The target is a helix-turn-helix protein from Eubacteriales.

Target sequence: MLDYIVIGSRIRKFRQERGITQEDLAFQVNTSTAYISNIERGIKKPSLQKLAEIADVLHVTVNDFIYISPSTANPNFDRDLQYMISMCTPEKQRKITKNIAEIIKMFLSE

Starting nanobody, numbered sequentially rather than by an antibody scheme: QVQLVESGGGLVQAEGSLRLSCLVSGDNVIFLIAGWYRQAPGKQREFVARINSYDYIKYADSVRGRFTISKDNSKKTLYLQMGSLQPEDTAVYYCRLVYRGPYWGQGTQVTVSS

This is the structural model for those sequences.
């Protein structure tokens, strides 16, 4: 479930950190300053397309706006991955690690 | 870092023309929002013209029809073609770029004599 008060506050925070006014942001995404203000206050629910345009202006991703970390959220995604690998035999662990390294090398060379 | 360098200012007679340029230096810079502002002695800096990355343009009422903003993304240059200049247009002209935050040039003097 999306929390538009959180989304709006993050848009405001990223915008302010970059020194961009609400007027600048509105001008770039072809909307009114009032609409940006209402988005930042959680009053308006922007479309996914509008969120993507705003994220591009602010050099962040839509996930930076949407992700909600509940108090029990798992901040250690890498640790969960490590746990899953640790449940494998040592032979499989070595194989997995080697394959991951090759996959990473492929993306680094592109 | 991003740097903006204005040029093309100078002294011109009333009804004359000038073309201001703003060269943007820096790696991977794009013109998200680019514009011109001006500040006459003893006055606050005021908006002149701006253009966004979709080529939407806005002018101040005082310059509409006389000034033309344009950009050349490949040359990383913003332009202001100023025509029908009047003494009231005398000011320091600043370019402004919004790309991961706002940047300002140091300004170029435009003086219009009667």
């Amino acid at each position: 479930m999306l929390d538009y008060i959180v989304i709006g506050s993050r848009i405001r925070k990223f915008r302010q950190e970059r020194g961009i006014t609400q007027e600048d942001l509105a001008f770039q995404v072809n909307t009114s300053t009032a609409y940006i203000s209402n988005i930042e206050r959680g009053i308006k629910k922007p479309s996914l397309q509008k969120l993507a345009e705003i994220a591009d202006v602010l050099h962040v991703t839509v996930n930076d706006f949407i992700y909600i970390s509940p108090s029990t959220a798992n901040p250690n995604f890498d640790r969960d991955l490590q746990y899953m690998i640790s449940m494998c035999t040592p032979e499989k662990q070595r194989k997995i690690t080697k394959n991951i390294a090759e996959i990473i090398k492929m993306f680094l060379s592109e | 870092q991003v740097q903006l360098v204005e040029s093309g200012g100078g002294l011109v007679q009333a009804e004359g023309s000038l073309r201001l340029s703003c060269l943007v230096s820096g790696d991977n810079v794009i013109f998200l929002i680019a514009g011109w502002y001006r500040q006459a002695p003893g006055k606050q800096r005021e908006f002149v013209a701006r253009i966004n990355s979709y080529d939407y343009i806005k002018y101040a009422d005082s310059v509409r029809g006389r000034f033309t903003i344009s950009k050349d993304n490949s040359k990383k240059t913003l332009y202001l073609q100023m025509g029908s200049l009047q003494p009231e247009d005398t000011a320091v002209y600043y370019c402004r770029l919004v790309y991961r935050g706002p940047y300002w040039g140091q300004g170029t003097q435009v003086t219009v004599s009667s």

Every structure and every effect on binding described here is a computational prediction, not a measurement.

The first step is Y56L, in CDR2 of the nanobody, where the tyrosine rests against target N30. Predicted binding is unchanged, and the starting design remains the template. The leucine touches target F27 as well as N30, but the pose shifts: binder R100 picks up target M87, while binder L32 leaves target V57 and binder V98 leaves target I20. The gains and losses may cancel, and the aromatic ring at position 56 appears dispensable.

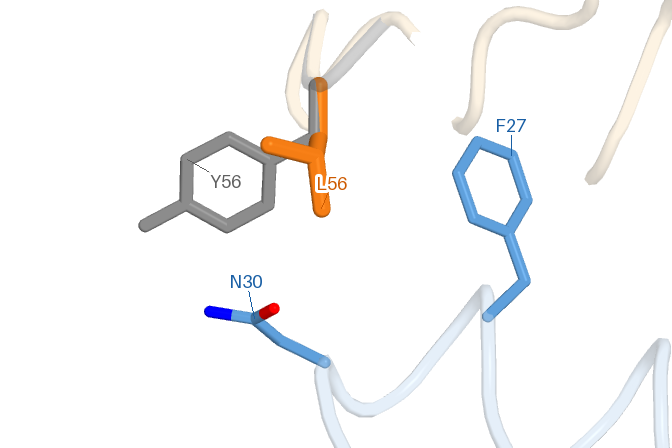
Y56L beside target F27 and N30, with the old side chain in gray, the new one in orange and target residues in blue. In every panel, a dashed line is a polar contact in that particular model; the description keeps to bonds found in a majority of the models.

Y54T/Y56Q replaces two CDR2 tyrosines with smaller polar residues. Y54 only grazes target Q28 and N30, and Y56 lies against N30. The variant is predicted to bind more weakly and is set aside. The model cannot place it with confidence, so there are no new contacts to interpret. Removing both rings may take too much surface from this loop, but the effect cannot be assigned to either substitution.

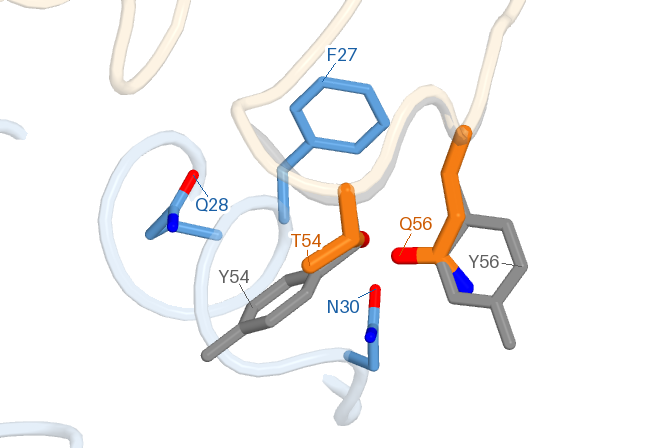
Y54T/Y56Q laid onto the template's pose, near target F27, Q28 and N30.

The next step is N28G/Y56N. Binder N28, in CDR1, makes no consistent contact with the target, and Y56 is again the residue against target N30. Predicted affinity stays about level, so the template is retained. G28 also makes no lasting contact, N56 only brushes target F27 and N30, and binder L32 loses its contact with target V57. As with leucine, little seems to depend on the tyrosine's packing.

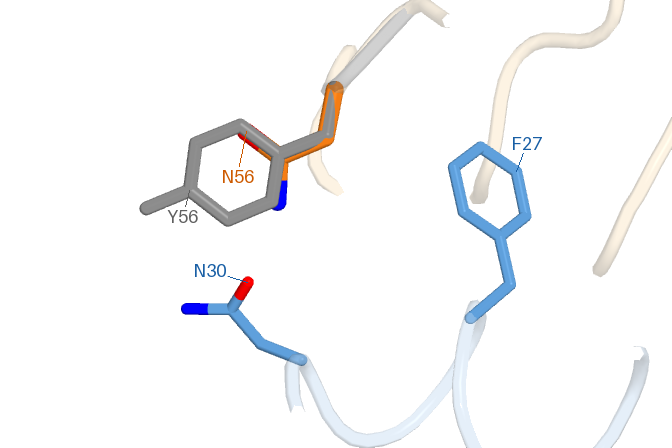
Position 56 of N28G/Y56N, with target F27 and N30.

P102D puts a carboxylate in CDR3, where the proline sits against G19 in a target loop. This is a poorer predicted binder, with no dependable pose, and it is dropped. A glycine offers no side chain to pair with a charge, so the aspartate may pay for shedding water with little in return, even though target R18 is nearby.

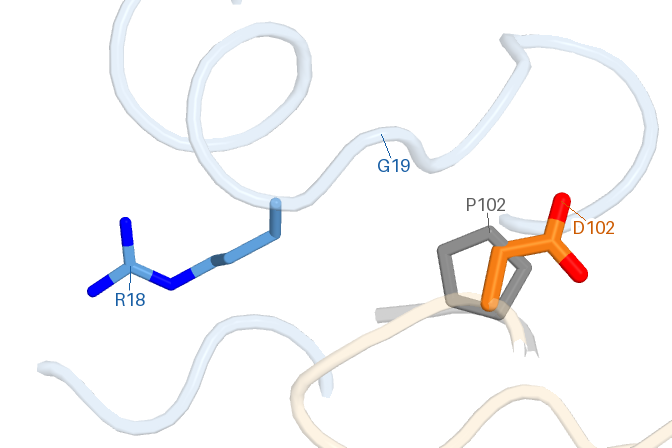
P102D laid onto the template's pose, near target R18 and G19.

V98Y enlarges a CDR3 residue that packs against target I20. There is no appreciable change in predicted binding, and the valine stays. The tyrosine reaches target R18, I20 and V57 and forms a hydrogen bond to the V57 backbone, while binder R50 gains a salt bridge with target D24. The site evidently has room for a larger side chain, but the extra contacts bring no predicted benefit, for reasons the structure leaves unclear.

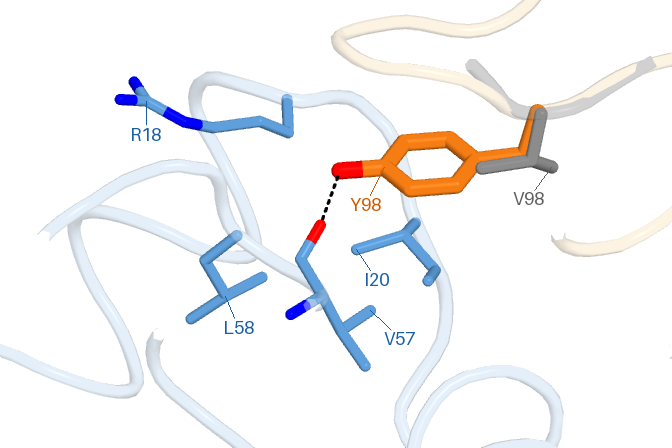
V98Y among target R18, I20, V57 and L58.

I30T/P102V combines a substitution in CDR1, where I30 has no regular partner on the target, with another at the CDR3 proline against target G19. Predicted binding is improved, and this variant becomes the template. T30 makes no consistent contact either, whereas V102 keeps G19 and also reaches target I20. A small nonpolar side chain plausibly suits this glycine and isoleucine surface better than aspartate does. The two substitutions are not tested separately, however, so T30 may also contribute.

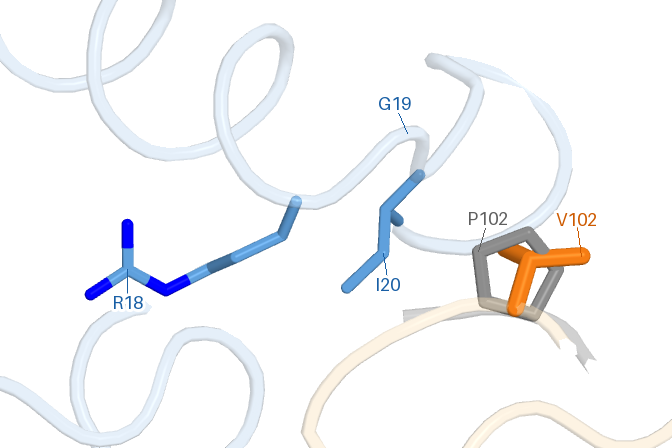
P102V from the I30T/P102V pair, with target R18, G19 and I20.

L32W tries a much larger side chain in CDR1, where the leucine lies against target Q28 and V57. Predicted affinity decreases, and the leucine is kept. The tryptophan still touches Q28 but meets target D56 in place of V57. It probably fits the site less well, trading a hydrophobic partner for a charged one.

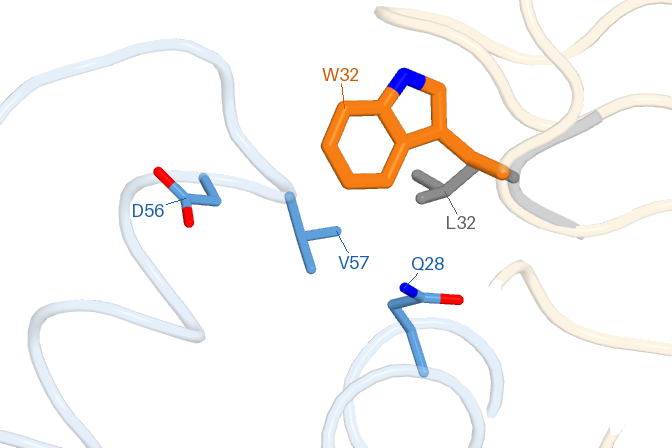
L32W with target Q28, D56 and V57.

L32E/N52T changes the same leucine, with its contacts to target Q28 and V57, together with N52 in CDR2. That asparagine packs against target F27 and forms a hydrogen bond to its backbone. The pair is expected to hurt binding severely and is not carried forward. No reliable pose emerges. Glutamate would bring a negative charge close to target V57 and D56, and threonine may be too short to make the asparagine's hydrogen bond. Either or both could be responsible.

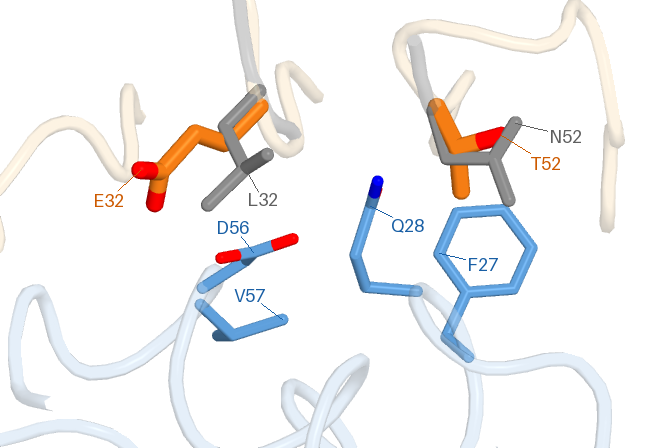
L32E/N52T laid onto the template's pose, near target F27, Q28, D56 and V57.

N52W/I57Y introduces two aromatic residues into CDR2. Binder N52 holds the hydrogen bond to the target F27 backbone, while binder I57 makes only glancing contact with F27. The result is a far poorer predicted binder whose position on the target is uncertain, and the template stands. The rings may crowd F27, and tryptophan is unlikely to reproduce the amide's bonding geometry. Both variants that replace N52 fare very badly, which suggests it matters, although each carries a second substitution.

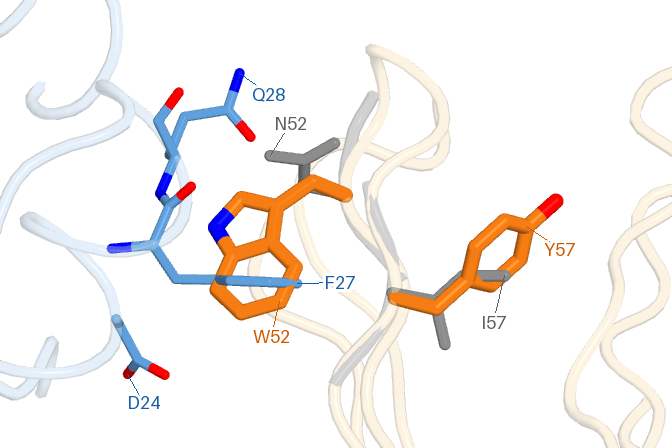
N52W/I57Y laid onto the template's pose, near target D24, F27 and Q28.

V98A trims the CDR3 valine that contacts target I20. Predicted binding is reduced, so the substitution is discarded. The model no longer settles on a convincing pose. Since tyrosine is tolerated here and alanine is not, the position probably needs enough nonpolar bulk to reach I20, with no clear reward for more.

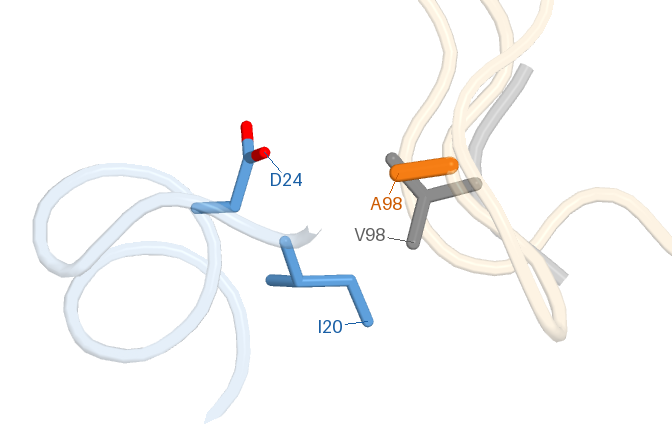
V98A beside target I20 and D24.

F31L alters a CDR1 residue that has no persistent contact with the target. The variant is predicted to bind more tightly and takes over as the template. The leucine makes no steady contact of its own, but binder V98 now packs against target D24. The effect is presumably indirect, perhaps through the way CDR1 settles against the neighboring loops.

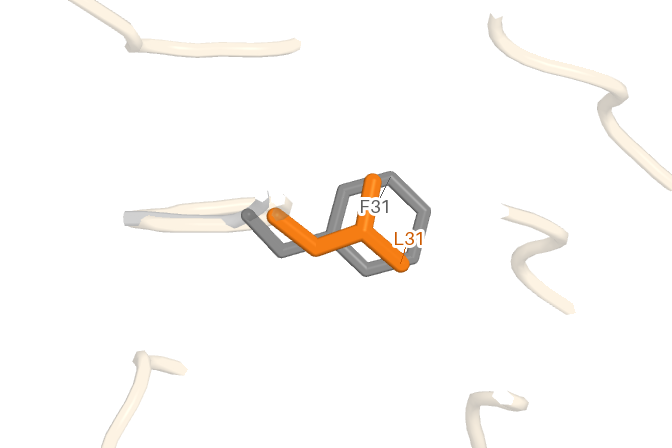
F31L, with no target residue close enough to be drawn.

R100L removes a positive charge from CDR3. In the current template, the arginine packs against target H59 and forms a hydrogen bond with it, and there is also a backbone hydrogen bond with target Y83. Predicted affinity decreases sharply, and the arginine stays. Leucine packs against both H59 and Y83 and preserves the backbone bond, but the hydrogen bond to H59 is gone and binder L32 comes away from target V57. Hydrophobic contact alone seems a poor replacement for a long polar side chain here.

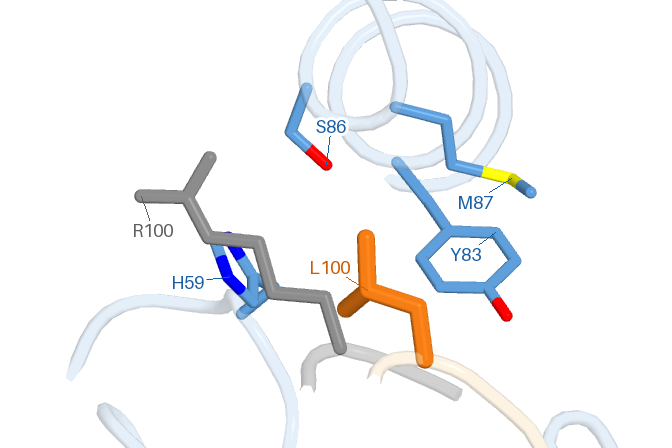
R100L with target H59, Y83, S86 and M87.

Y54F removes the hydroxyl from a CDR2 tyrosine that just brushes target Q28. Predicted binding is essentially the same, and the template keeps its tyrosine. The phenylalanine touches Q28 just as lightly, and a salt bridge appears between binder K58 and target E23 without any evident benefit. The hydroxyl probably contributes little.

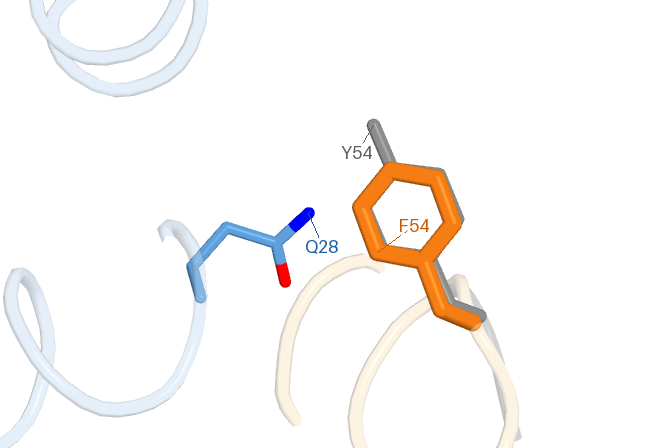
Y54F beside target Q28.

Y56N now comes on its own, again replacing the CDR2 tyrosine that lies against target N30. The substitution is expected to help, and it joins the template. The asparagine makes only slight contact with target F27, so the contacts do not account for the gain. The same substitution made no difference when paired with N28G in the starting design, so its value may depend on the rest of the sequence, or N28G may have masked it.

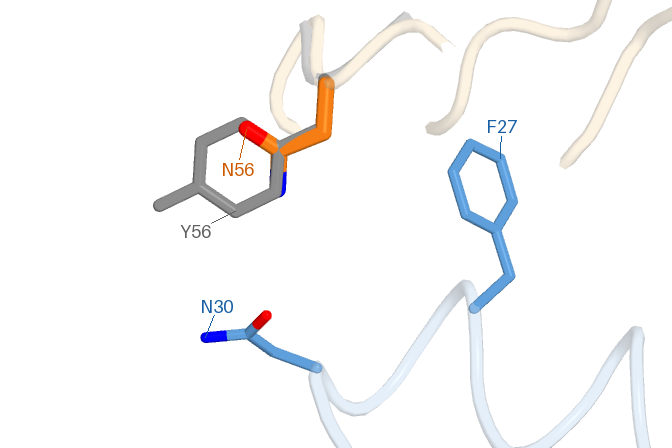
Y56N with target F27 and N30.

D55G removes an acidic CDR2 side chain that has no stable contact with the target. Predicted affinity is little changed, and the substitution is not adopted. The glycine makes no lasting contact either, though binder S53 gains a backbone hydrogen bond with target Q28. The aspartate seems to matter little to the interface.

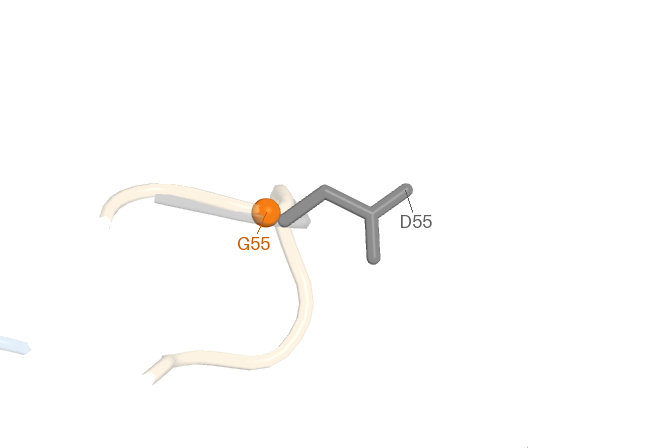
D55G, with no target residue near enough to be shown.

S53G takes away the side chain of the CDR2 serine that forms a hydrogen bond with target Q28. The variant is predicted to bind much more weakly, and the serine is retained. Glycine still bonds to Q28 through the backbone, binder N52 gains packing against Q28, and binder N52 and N56 both form hydrogen bonds with target N30. These additions evidently do not compensate. The serine hydroxyl may be important, or glycine may leave the loop too flexible.

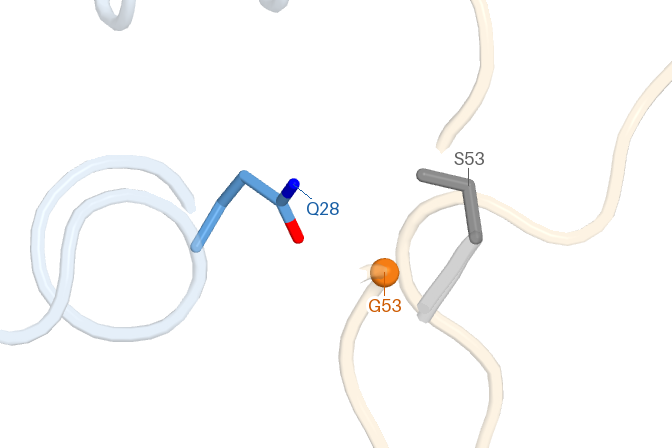
S53G beside target Q28.

The best design overall carries I30T/F31L/Y56N/P102V. It is a far better predicted binder than the starting nanobody, though its modelled interface is only moderately confident.

Final sequence: QVQLVESGGGLVQAEGSLRLSCLVSGDNVTLLIAGWYRQAPGKQREFVARINSYDNIKYADSVRGRFTISKDNSKKTLYLQMGSLQPEDTAVYYCRLVYRGVYWGQGTQVTVSS

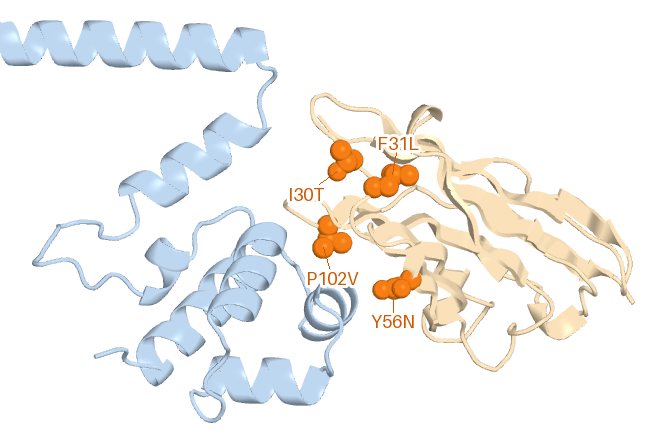
The whole final complex, with the target in pale blue, the binder in pale orange and the side chains that differ from the start as orange spheres.

The predictions favor a binder that covers target D24, F27 and Q28 on one helix, along with I20, V57 and H59. On the nanobody, they favor a medium-sized aliphatic residue at position 32 against target Q28 and V57, and small polar residues at 52 and 53: asparagine bonding to the target F27 backbone and serine bonding to Q28. The evidence is direct for S53 but comes only from paired substitutions for N52. In CDR3, they favor at least a valine's bulk at 98 against target I20, a small nonpolar residue at 102 beside it, and arginine at 100 against target H59, although that hydrogen bond is not seen in the final model. Binder I33 packs against target D24, F27 and Q28, R50 lies against F27, and R96 forms a salt bridge with D24, but none of these three is varied.

Variants with tryptophan at 32, glycine at 53, alanine at 98, leucine at 100 or aspartate at 102 are all predicted to bind more weakly, as are the pairs L32E/N52T, N52W/I57Y and Y54T/Y56Q. Added contacts are an unreliable guide on this target. The clearest single gains in predicted binding come from smaller side chains at 31 and 56, which themselves touch the target little or not at all.